The target was single-stranded DNA-binding protein.

Target sequence (residues cited without a prefix): MVKRYSHTAIVTIQSCQLVKGEWVAGKPTEIEVAGQYYPSNSGQQLKRNVDGREFIVHGEFSTKARPVENARHIRIDSIALDVDIISWEPFQTHSVIYV

Starting antibody Fv (heavy chain H: and light chain L:, each numbered sequentially): VH: EVQLVESGGGLVQPGGSLRLSCAASGFTFSKRYMNWVRQAPGKGLEWVGEILSKSHGYTTHYAESVKGRFTISRDDSKNSLYLQMNSLKTEDTAVYYCARKTFVPSGDYYINTTFDPWGQGTTVTVSS VL: DIVMTQTPLSLSVTPGQPASISCKSSQSLVFINGKDVLNWVLQKPGQSPQRLIYEASNRFSGVPDRFSGSGSGTDFTLKISRVEAEDVGVYYCMQALGNATFGQGTKLEIK

Folding the sequences together gives this model.
Amino acid sequence: MVKRYSHTAIVTIQSCQLVKGEWVAGKPTEIEVAGQYYPSNSGQQLKRNVDGREFIVHGEFSTKARPVENARHIRIDSIALDVDIISWEPFQTHSVIYV
Amino acid sequence: EVQLVESGGGLVQPGGSLRLSCAASGFTFSKRYMNWVRQAPGKGLEWVGEILSKSHGYTTHYAESVKGRFTISRDDSKNSLYLQMNSLKTEDTAVYYCARKTFVPSGDYYINTTFDPWGQGTTVTVSS
Amino acid sequence: DIVMTQTPLSLSVTPGQPASISCKSSQSLVFINGKDVLNWVLQKPGQSPQRLIYEASNRFSGVPDRFSGSGSGTDFTLKISRVEAEDVGVYYCMQALGNATFGQGTKLEIK
């Protein structure tokens, strides 16, 4: 697959913080990531998220950016994509956000 | 050109109310987090609060000094940010700025961690 | 909230001489990517604040190269190698990962 980084994605990072001995949700932090979205064939691939739940992969976003922990959501306005992230996985020369 | 213009400042008595506006232009307002920052006469900058974008449910956060008295809202169809100030106190006297949360380069991507631009400010005076 | 502490609070500098401002945060400003998300902001007399430095050491476009930032974790420094008259104003360090917080400001004046 030829990698062409024509899309700009907004990825939302959601972390937890320890406040007064309790874990609470941190503020969402947005990052902007260059890459390319590729739709997947419906129903052909399953991936597990961090909770171990399986989801059908509807697409992949390939990027040179390294995976970031707690990435929860991806938005690509140019193609009207606005979905939760299943996983962000490293590969030898790039990484992939599965949705 | 990206611009933010505040309005609605004025003189008000303690216990009164005032509504500030911030008109935005030159960028996609609906996608950005927006902030209010104030500066009392002769003092430093103090963050007042923020409102997130539609994609984050318009969530708001406030400084403790204004929590329960101030309400931040926005109207994305009008590219406008608002600050409703109730139960005003003399210590609320300040110049009020709106500021856009903005992305900066960081390693392999951009992170939404700075303020740019800032508006020119609007003055609120709370005095008997 | 993260407390930002600047020193000194006031500087009086002869034109052409260097200036240095310290900023210390009550918590680490290292984001999960290992980068320090510390900003410097300048407010010139009679003006609104304007951006100066992001990520501890990077100048925004249009900022003269006599401005430099350094530091990491909780300890940061802004330096001006040769102060000019246009550099007068109040300098703030700030962070906006959590609820935004500012240092107290450092007023720079020309002798």
């Amino acid at each position: 697959m030829v990698k062409r980084y024509s899309h700009t994605a907004i990825v939302t990072i959601q972390s937890c913080q320890l406040v007064k001995g309790e874990w609470v949700a941190g503020k969402p932090t947005e990052i902007e990531v260059a890459g390319q979205y590729y739709p997947s064939n419906s129903g052909q691939q399953l991936k597990r998220n961090v909770d171990g739940r399986e989801f059908i992969v509807h697409g992949e976003f390939s990027t040179k950016a390294r995976p970031v922990e707690n990435a929860r959501h991806i938005r690509i306005d140019s193609i009207a994509l606005d979905v939760d992230i299943i996983s962000w996985e490293p590969f030898q020369t790039h990484s992939v956000i599965y949705v | 050109e990206v611009q933010l213009v505040e309005s609605g400042g004025g003189l008000v008595q303690p216990g009164g109310s005032l509504r500030l506006s911030c008109a935005a232009s030159g960028f996609t307002f609906s996608k950005r987090y927006m902030n209010w920052v104030r500066q009392a006469p002769g003092k430093g900058l103090e963050w007042v609060g923020e409102i997130l974008s539609k994609s984050h449910g318009y969530t708001t956060h406030y400084a403790e000094s204004v929590k329960g008295r101030f309400t931040i809202s926005r109207d994305d169809s009008k590219n406008s940010l608002y600050l409703q100030m109730n139960s005003l106190k003399t210590e609320d006297t300040a110049v009020y700025y709106c500021a856009r949360k903005t992305f900066v380069p960081s390693g392999d991507y951009y992170i939404n961690t700075t303020f740019d631009p800032w508006g020119q400010g609007t003055t609120v005076t709370v005095s008997s | 909230d993260i407390v930002m502490t600047q020193t000194p609070l006031s500087l009086s500098v002869t034109p052409g001489q260097p200036a240095s401002i310290s900023c210390k945060s009550s918590q680490s400003l290292v984001f999960i990517n290992g980068k320090d998300v510390l900003n410097w902001v300048l407010q010139k007399p009679g003006q609104s604040p304007q951006r100066l430095i992001y990520e501890a050491s990077n100048r925004f476009s249009g900022v003269p190269d006599r401005f430099s930032g350094s530091g990491s974790g909780t300890d940061f420094t802004l330096k001006i190698s040769r102060v000019e008259a246009e550099d007068v104003g109040v300098y703030y360090c700030m962070q906006a990962l959590g609820n935004a917080t500012f240092g107290q400001g450092t007023k720079l004046e020309i002798k």

All structures and effects described here were computed, and none was confirmed by experiment.

## Mutant 1: L:G98→W

L:G98, in CDR-L3, only grazed target K27. Replacing it with tryptophan was predicted to be harmless but no real help, so the starting design remained the running best. The tryptophan lay against target Q17 and G26 and made a backbone hydrogen bond to K27, while H:Y33 and H:Y109 gained hydrogen bonds to the target backbone. These added contacts apparently brought little net benefit.

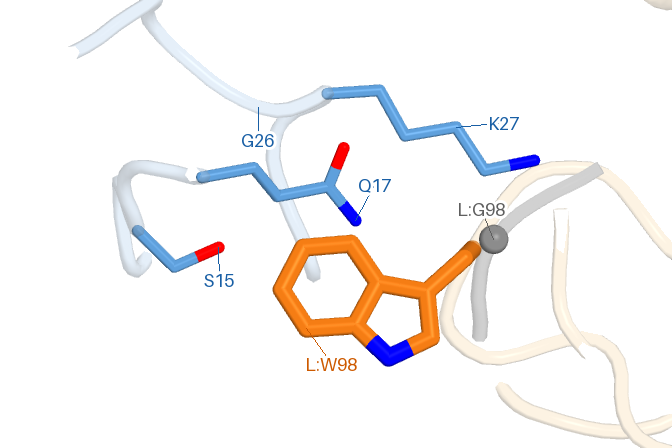
L:G98→W near target S15, Q17, G26 and K27, with the old residue in gray, the new side chain in orange and target residues in blue. These views use one predicted model apiece and draw its polar contacts as dashes; only those that persist from model to model count as bonds in the text.

## Mutant 2: H:N112→P

H:N112, in CDR-H3, rested against target E30, and their backbones shared a hydrogen bond. Proline was expected to reduce affinity sharply and was not kept. The complex could not be modelled reliably. Proline lacks an amide hydrogen and restricts the main chain, which may have disrupted pairing with the target strand.

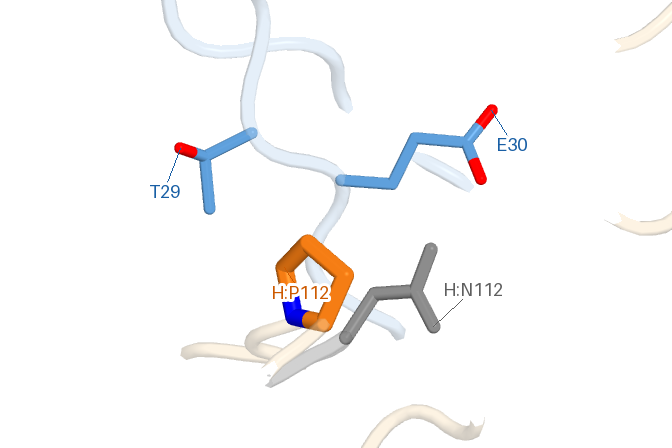
H:N112→P laid onto the earlier design's pose, beside target T29 and E30.

## Mutant 3: H:N112→K

The same asparagine, paired with target E30, was changed to lysine. This mutation was predicted to be very harmful and was dropped. No dependable binding pose emerged. Although lysine could in principle attract E30, its long side chain may not have fitted where the compact, neutral asparagine did.

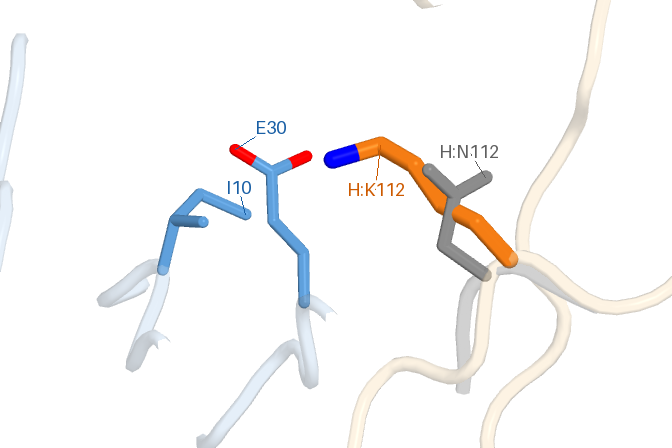
H:N112→K laid onto the earlier design's pose, with target I10 and E30.

## Mutant 4: H:F103→K

The ring of H:F103, in CDR-H3, lay across target I10, E30, I31 and E32. A large loss of affinity was expected with lysine, and the running best stood. The mutant's placement was uncertain, but a flexible, charged side chain was probably a poor substitute for a broad nonpolar face.

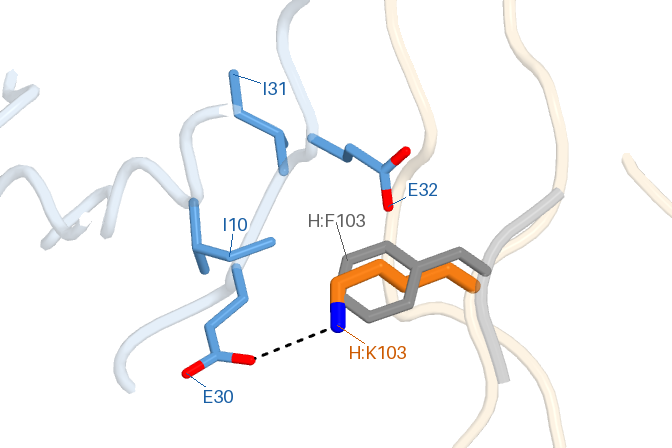
H:F103→K with target I10, E30, I31 and E32.

## Mutant 5: H:F103→E

Glutamate next replaced the phenylalanine covering target I10 and E30 to E32. It was predicted to be severely harmful and was discarded. The model gave no trustworthy arrangement of the complex. Repulsion from the target glutamates may have contributed, but the failure of both charges pointed to the missing ring as the shared cause.

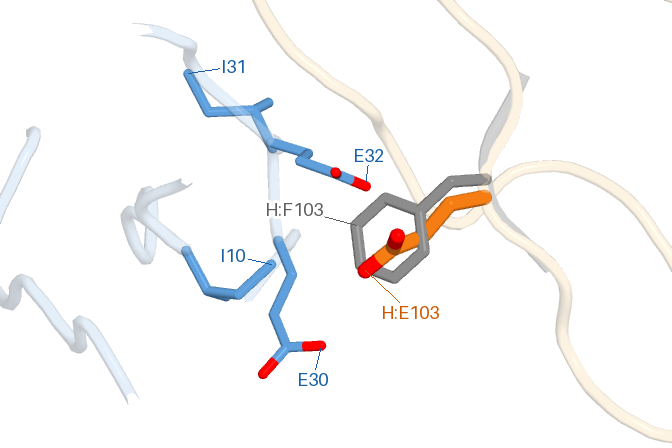
H:F103→E laid onto the earlier design's pose, with target I10, E30, I31 and E32.

## Mutant 6: H:Y33→R

H:Y33, in CDR-H1, leaned against target E30. Arginine was expected to reduce affinity, so tyrosine stayed. Without a reliable pose, no new contacts could be assigned. The position may have depended more on aromatic packing than on a charge complementary to E30.

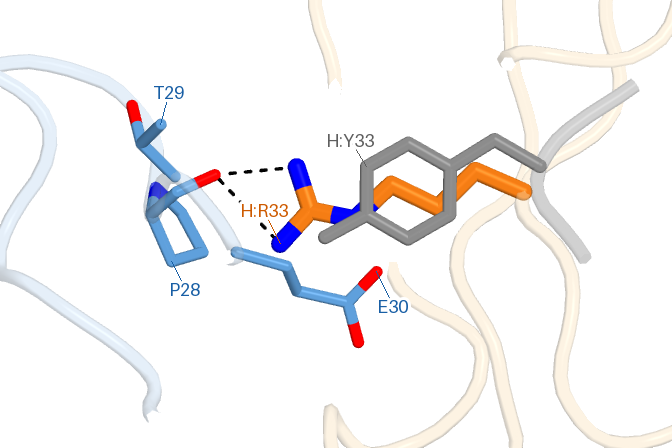
H:Y33→R beside target P28, T29 and E30.

## Mutant 7: H:Y109→I

H:Y109, in CDR-H3, touched a hydrophobic patch formed by target I31, V33 and V68. Isoleucine was predicted to be helpful, and this mutant became the running best. The new residue contacted only I31, but elsewhere H:S55 now met target R75, L:F31 met I31 and L:I32 met E69. The smaller, still nonpolar side chain may have let neighbouring loops settle closer to the target.

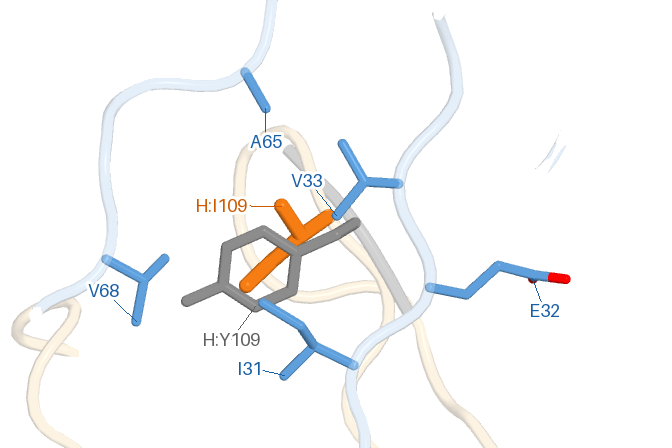
H:Y109→I with target I31, E32, V33, A65 and V68.

## Mutant 8: H:N112→R

With H:I109 in place, arginine replaced H:N112, the backbone partner of target E30. Predicted affinity fell steeply, and the mutation was rejected. No convincing pose was found. As with lysine, the cost of a long side chain seemed to outweigh any attraction to the glutamate.

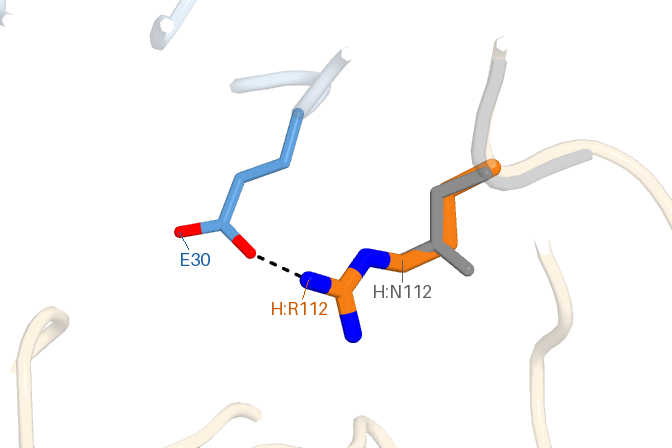
H:N112→R beside target E30.

## Mutant 9: H:I111→S

H:I111, in CDR-H3, made a nonpolar contact with target I31. Serine was predicted to be highly harmful and was not carried forward. The binding geometry was left unresolved. A small polar residue probably could not cover I31 as isoleucine had.

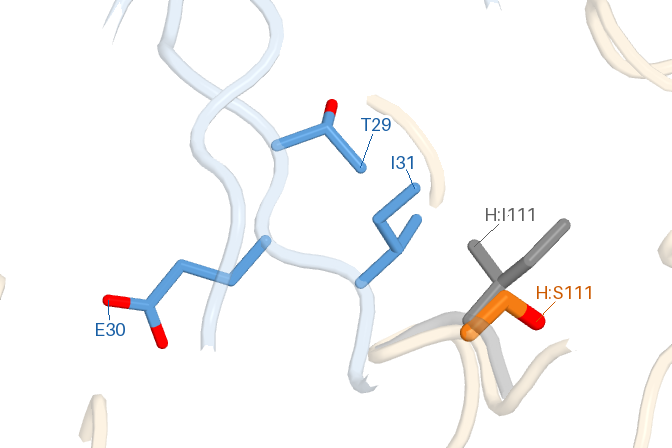
H:I111→S near target T29, E30 and I31.

## Mutant 10: H:Y33→W

The tyrosine at H:33, which touched target E30, was exchanged for tryptophan. The mutation was expected to enhance affinity and joined H:I109 in the running best. The indole spanned target P28, T29 and E30, and H:H56 gained packing against E30, while H:S55 lost its contact with R75. A larger aromatic face likely covered this stretch more fully, consistent with the poor showing of arginine.

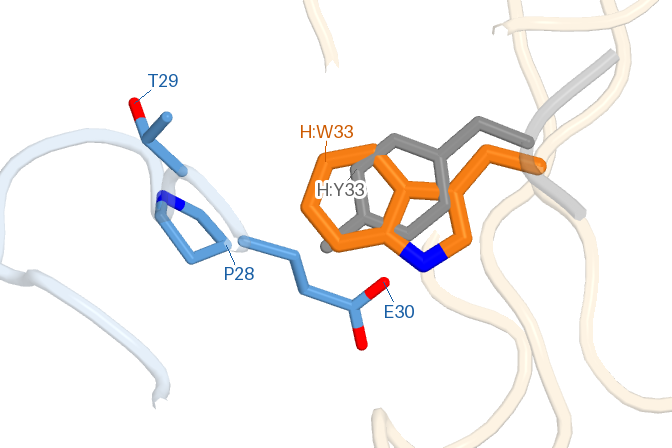
H:Y33→W beside target P28, T29 and E30.

## Mutant 11: H:I109→L

H:I109, in contact with target I31, was changed to its isomer leucine. This was predicted to be harmful, and isoleucine was retained. Leucine still reached I31, although H:K31 no longer packed against target D77. The local contacts did not explain the difference, but the preference for isoleucine over both leucine and tyrosine suggested that β-branching suited the loop.

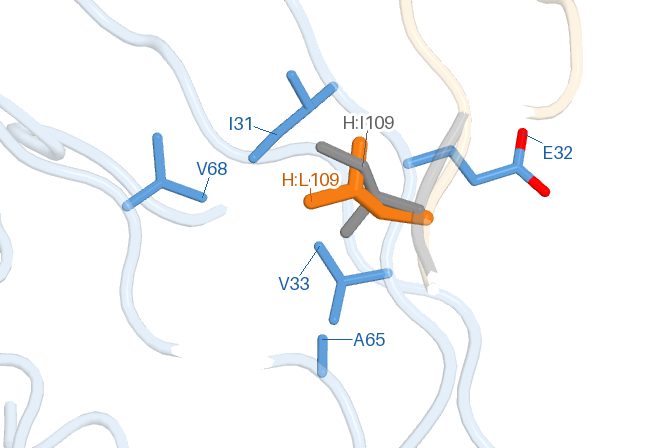
H:I109→L with target I31, E32, V33, A65 and V68.

## Mutant 12: H:F103→L

Leucine took the place of H:F103, which spanned target I10, E30, I31 and E32. It was expected to reduce affinity greatly, leaving the running best unchanged. Leucine kept the contacts with I31 and E32 but lost those with I10 and E30. Taken with the charged substitutions, this implied that the site needed the ring's breadth as well as its hydrophobicity.

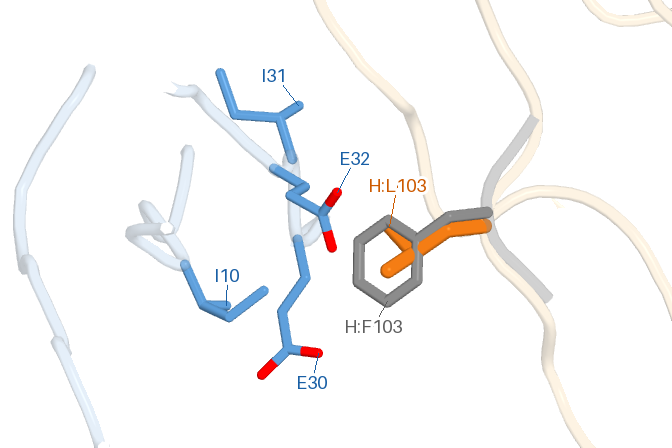
H:F103→L with target I10, E30, I31 and E32.

## Mutant 13: H:Y110→I

H:Y110, in CDR-H3, lay against target E32, with a hydrogen bond joining their main chains. Isoleucine was predicted to be very harmful and was set aside. Both interactions persisted, so the contacts did not account for the loss.

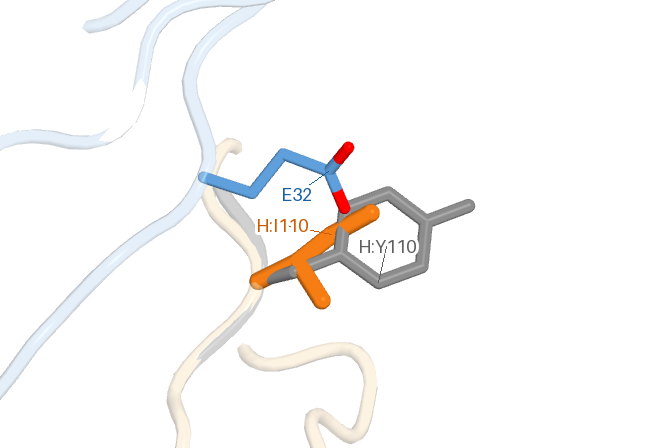
H:Y110→I beside target E32.

## Mutant 14: H:N112→P

Proline again replaced the asparagine paired with target E30, now in a design carrying H:W33 and H:I109. It was expected to reduce affinity markedly and was not adopted. This time the model showed proline touching target T29 and E30 without the backbone hydrogen bond. H:F103 also lost target I10, and H:I111 lost I31, suggesting that the disruption spread through CDR-H3.

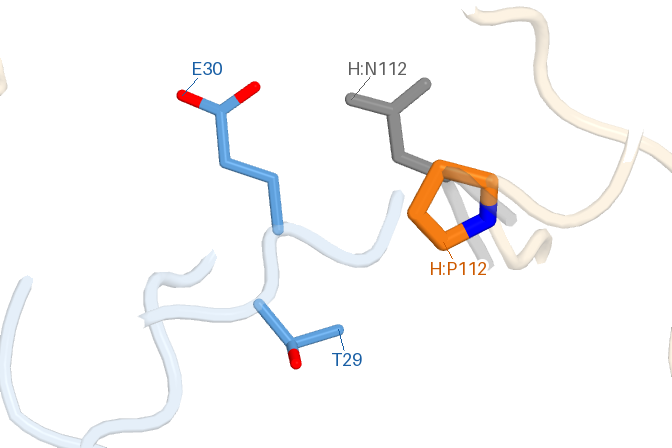
H:N112→P beside target T29 and E30.

## Mutant 15: L:N33→H

L:N33, in CDR-L1, had no consistent contact with the target. Histidine was predicted to be helpful and was incorporated into the running best. It rested against target R66 and hydrogen-bonded to the backbone of R66 and P67. Packing was lost between H:K31 and target D77, H:Y110 and E32, and L:F31 and I31. The imidazole's longer reach probably gave a hold on the target loop that outweighed these losses.

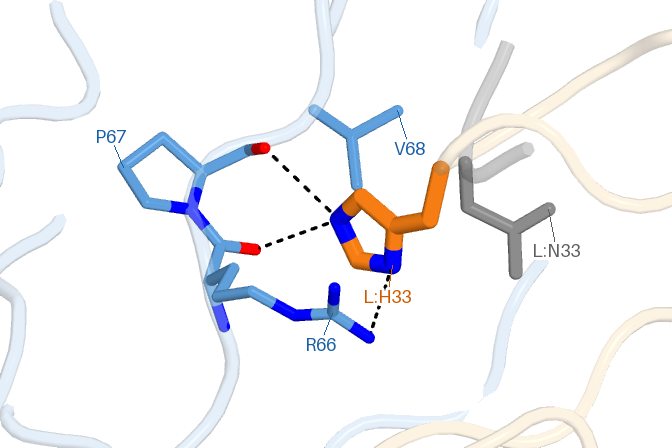
L:N33→H near target R66, P67 and V68.

## Mutant 16: L:G98→Y

L:G98, still only brushing target K27, was changed to tyrosine. Affinity was expected to stay about the same, and glycine was kept. Tyrosine scarcely engaged K27 either, although L:L97 gained a contact with target T29. As with tryptophan, the position seemed to accept bulk without profiting from it.

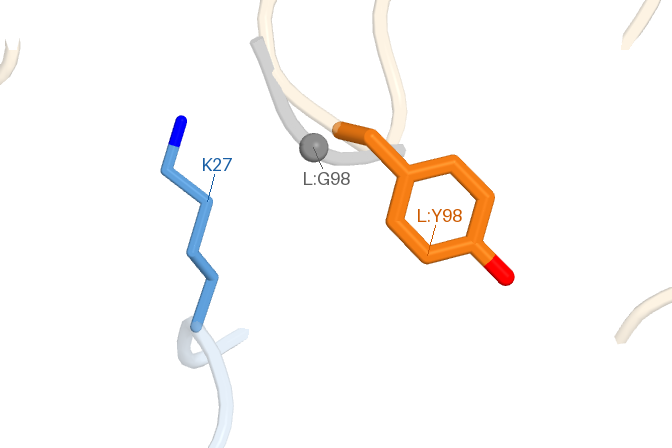
L:G98→Y beside target K27.

## Mutant 17: H:E50→R

H:E50, in CDR-H2, formed a salt bridge with target K27. Reversing its charge with arginine was predicted to be severely harmful, and the mutation was rejected. No well-defined complex was obtained. The change presumably replaced an attraction with repulsion and added bulk beside the lysine.

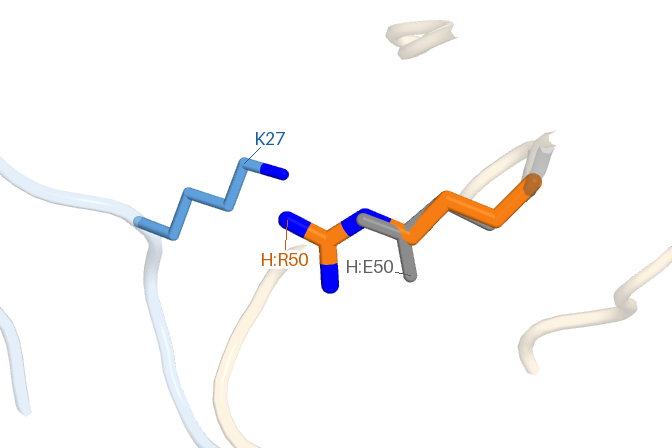
H:E50→R laid onto the earlier design's pose, beside target K27.

## Final design and target preferences

The best design overall was mutant 15, which carried H:Y33→W, H:Y109→I and L:N33→H. Its interface was modelled with confidence, and its predicted binding was far better than that of the starting design.

Final sequence: VH: EVQLVESGGGLVQPGGSLRLSCAASGFTFSKRWMNWVRQAPGKGLEWVGEILSKSHGYTTHYAESVKGRFTISRDDSKNSLYLQMNSLKTEDTAVYYCARKTFVPSGDIYINTTFDPWGQGTTVTVSS VL: DIVMTQTPLSLSVTPGQPASISCKSSQSLVFIHGKDVLNWVLQKPGQSPQRLIYEASNRFSGVPDRFSGSGSGTDFTLKISRVEAEDVGVYYCMQALGNATFGQGTKLEIK

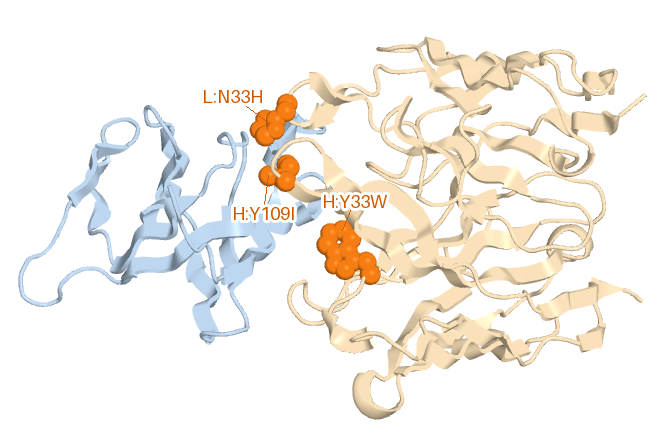
The whole final complex, with the target in pale blue, the binder in pale orange and the side chains that differ from the start as orange spheres.

The predictions favored a CDR-H3 that paired with the target strand at E30 to E32, through the backbones of H:N112 and H:Y110, and covered it with nonpolar side chains. They preferred a compact asparagine at H:112, tyrosine over isoleucine at H:110, an aromatic ring at H:103, and isoleucines at H:109 and H:111 against target I31. Around this core, they favored a broad aromatic at H:33 over target P28 to E30, an acidic residue at H:50 facing K27, and histidine at L:33 to reach the backbone of R66 and P67.

The predictions disfavored proline at H:112, leucine at H:103 or H:109, a small polar residue at H:111, either charge at H:103 and charge reversal at H:50. Despite the target's nearby glutamates, positive residues at H:33 and H:112 were also predicted to be harmful. Large aromatics at L:98 were tolerated but offered no predicted gain.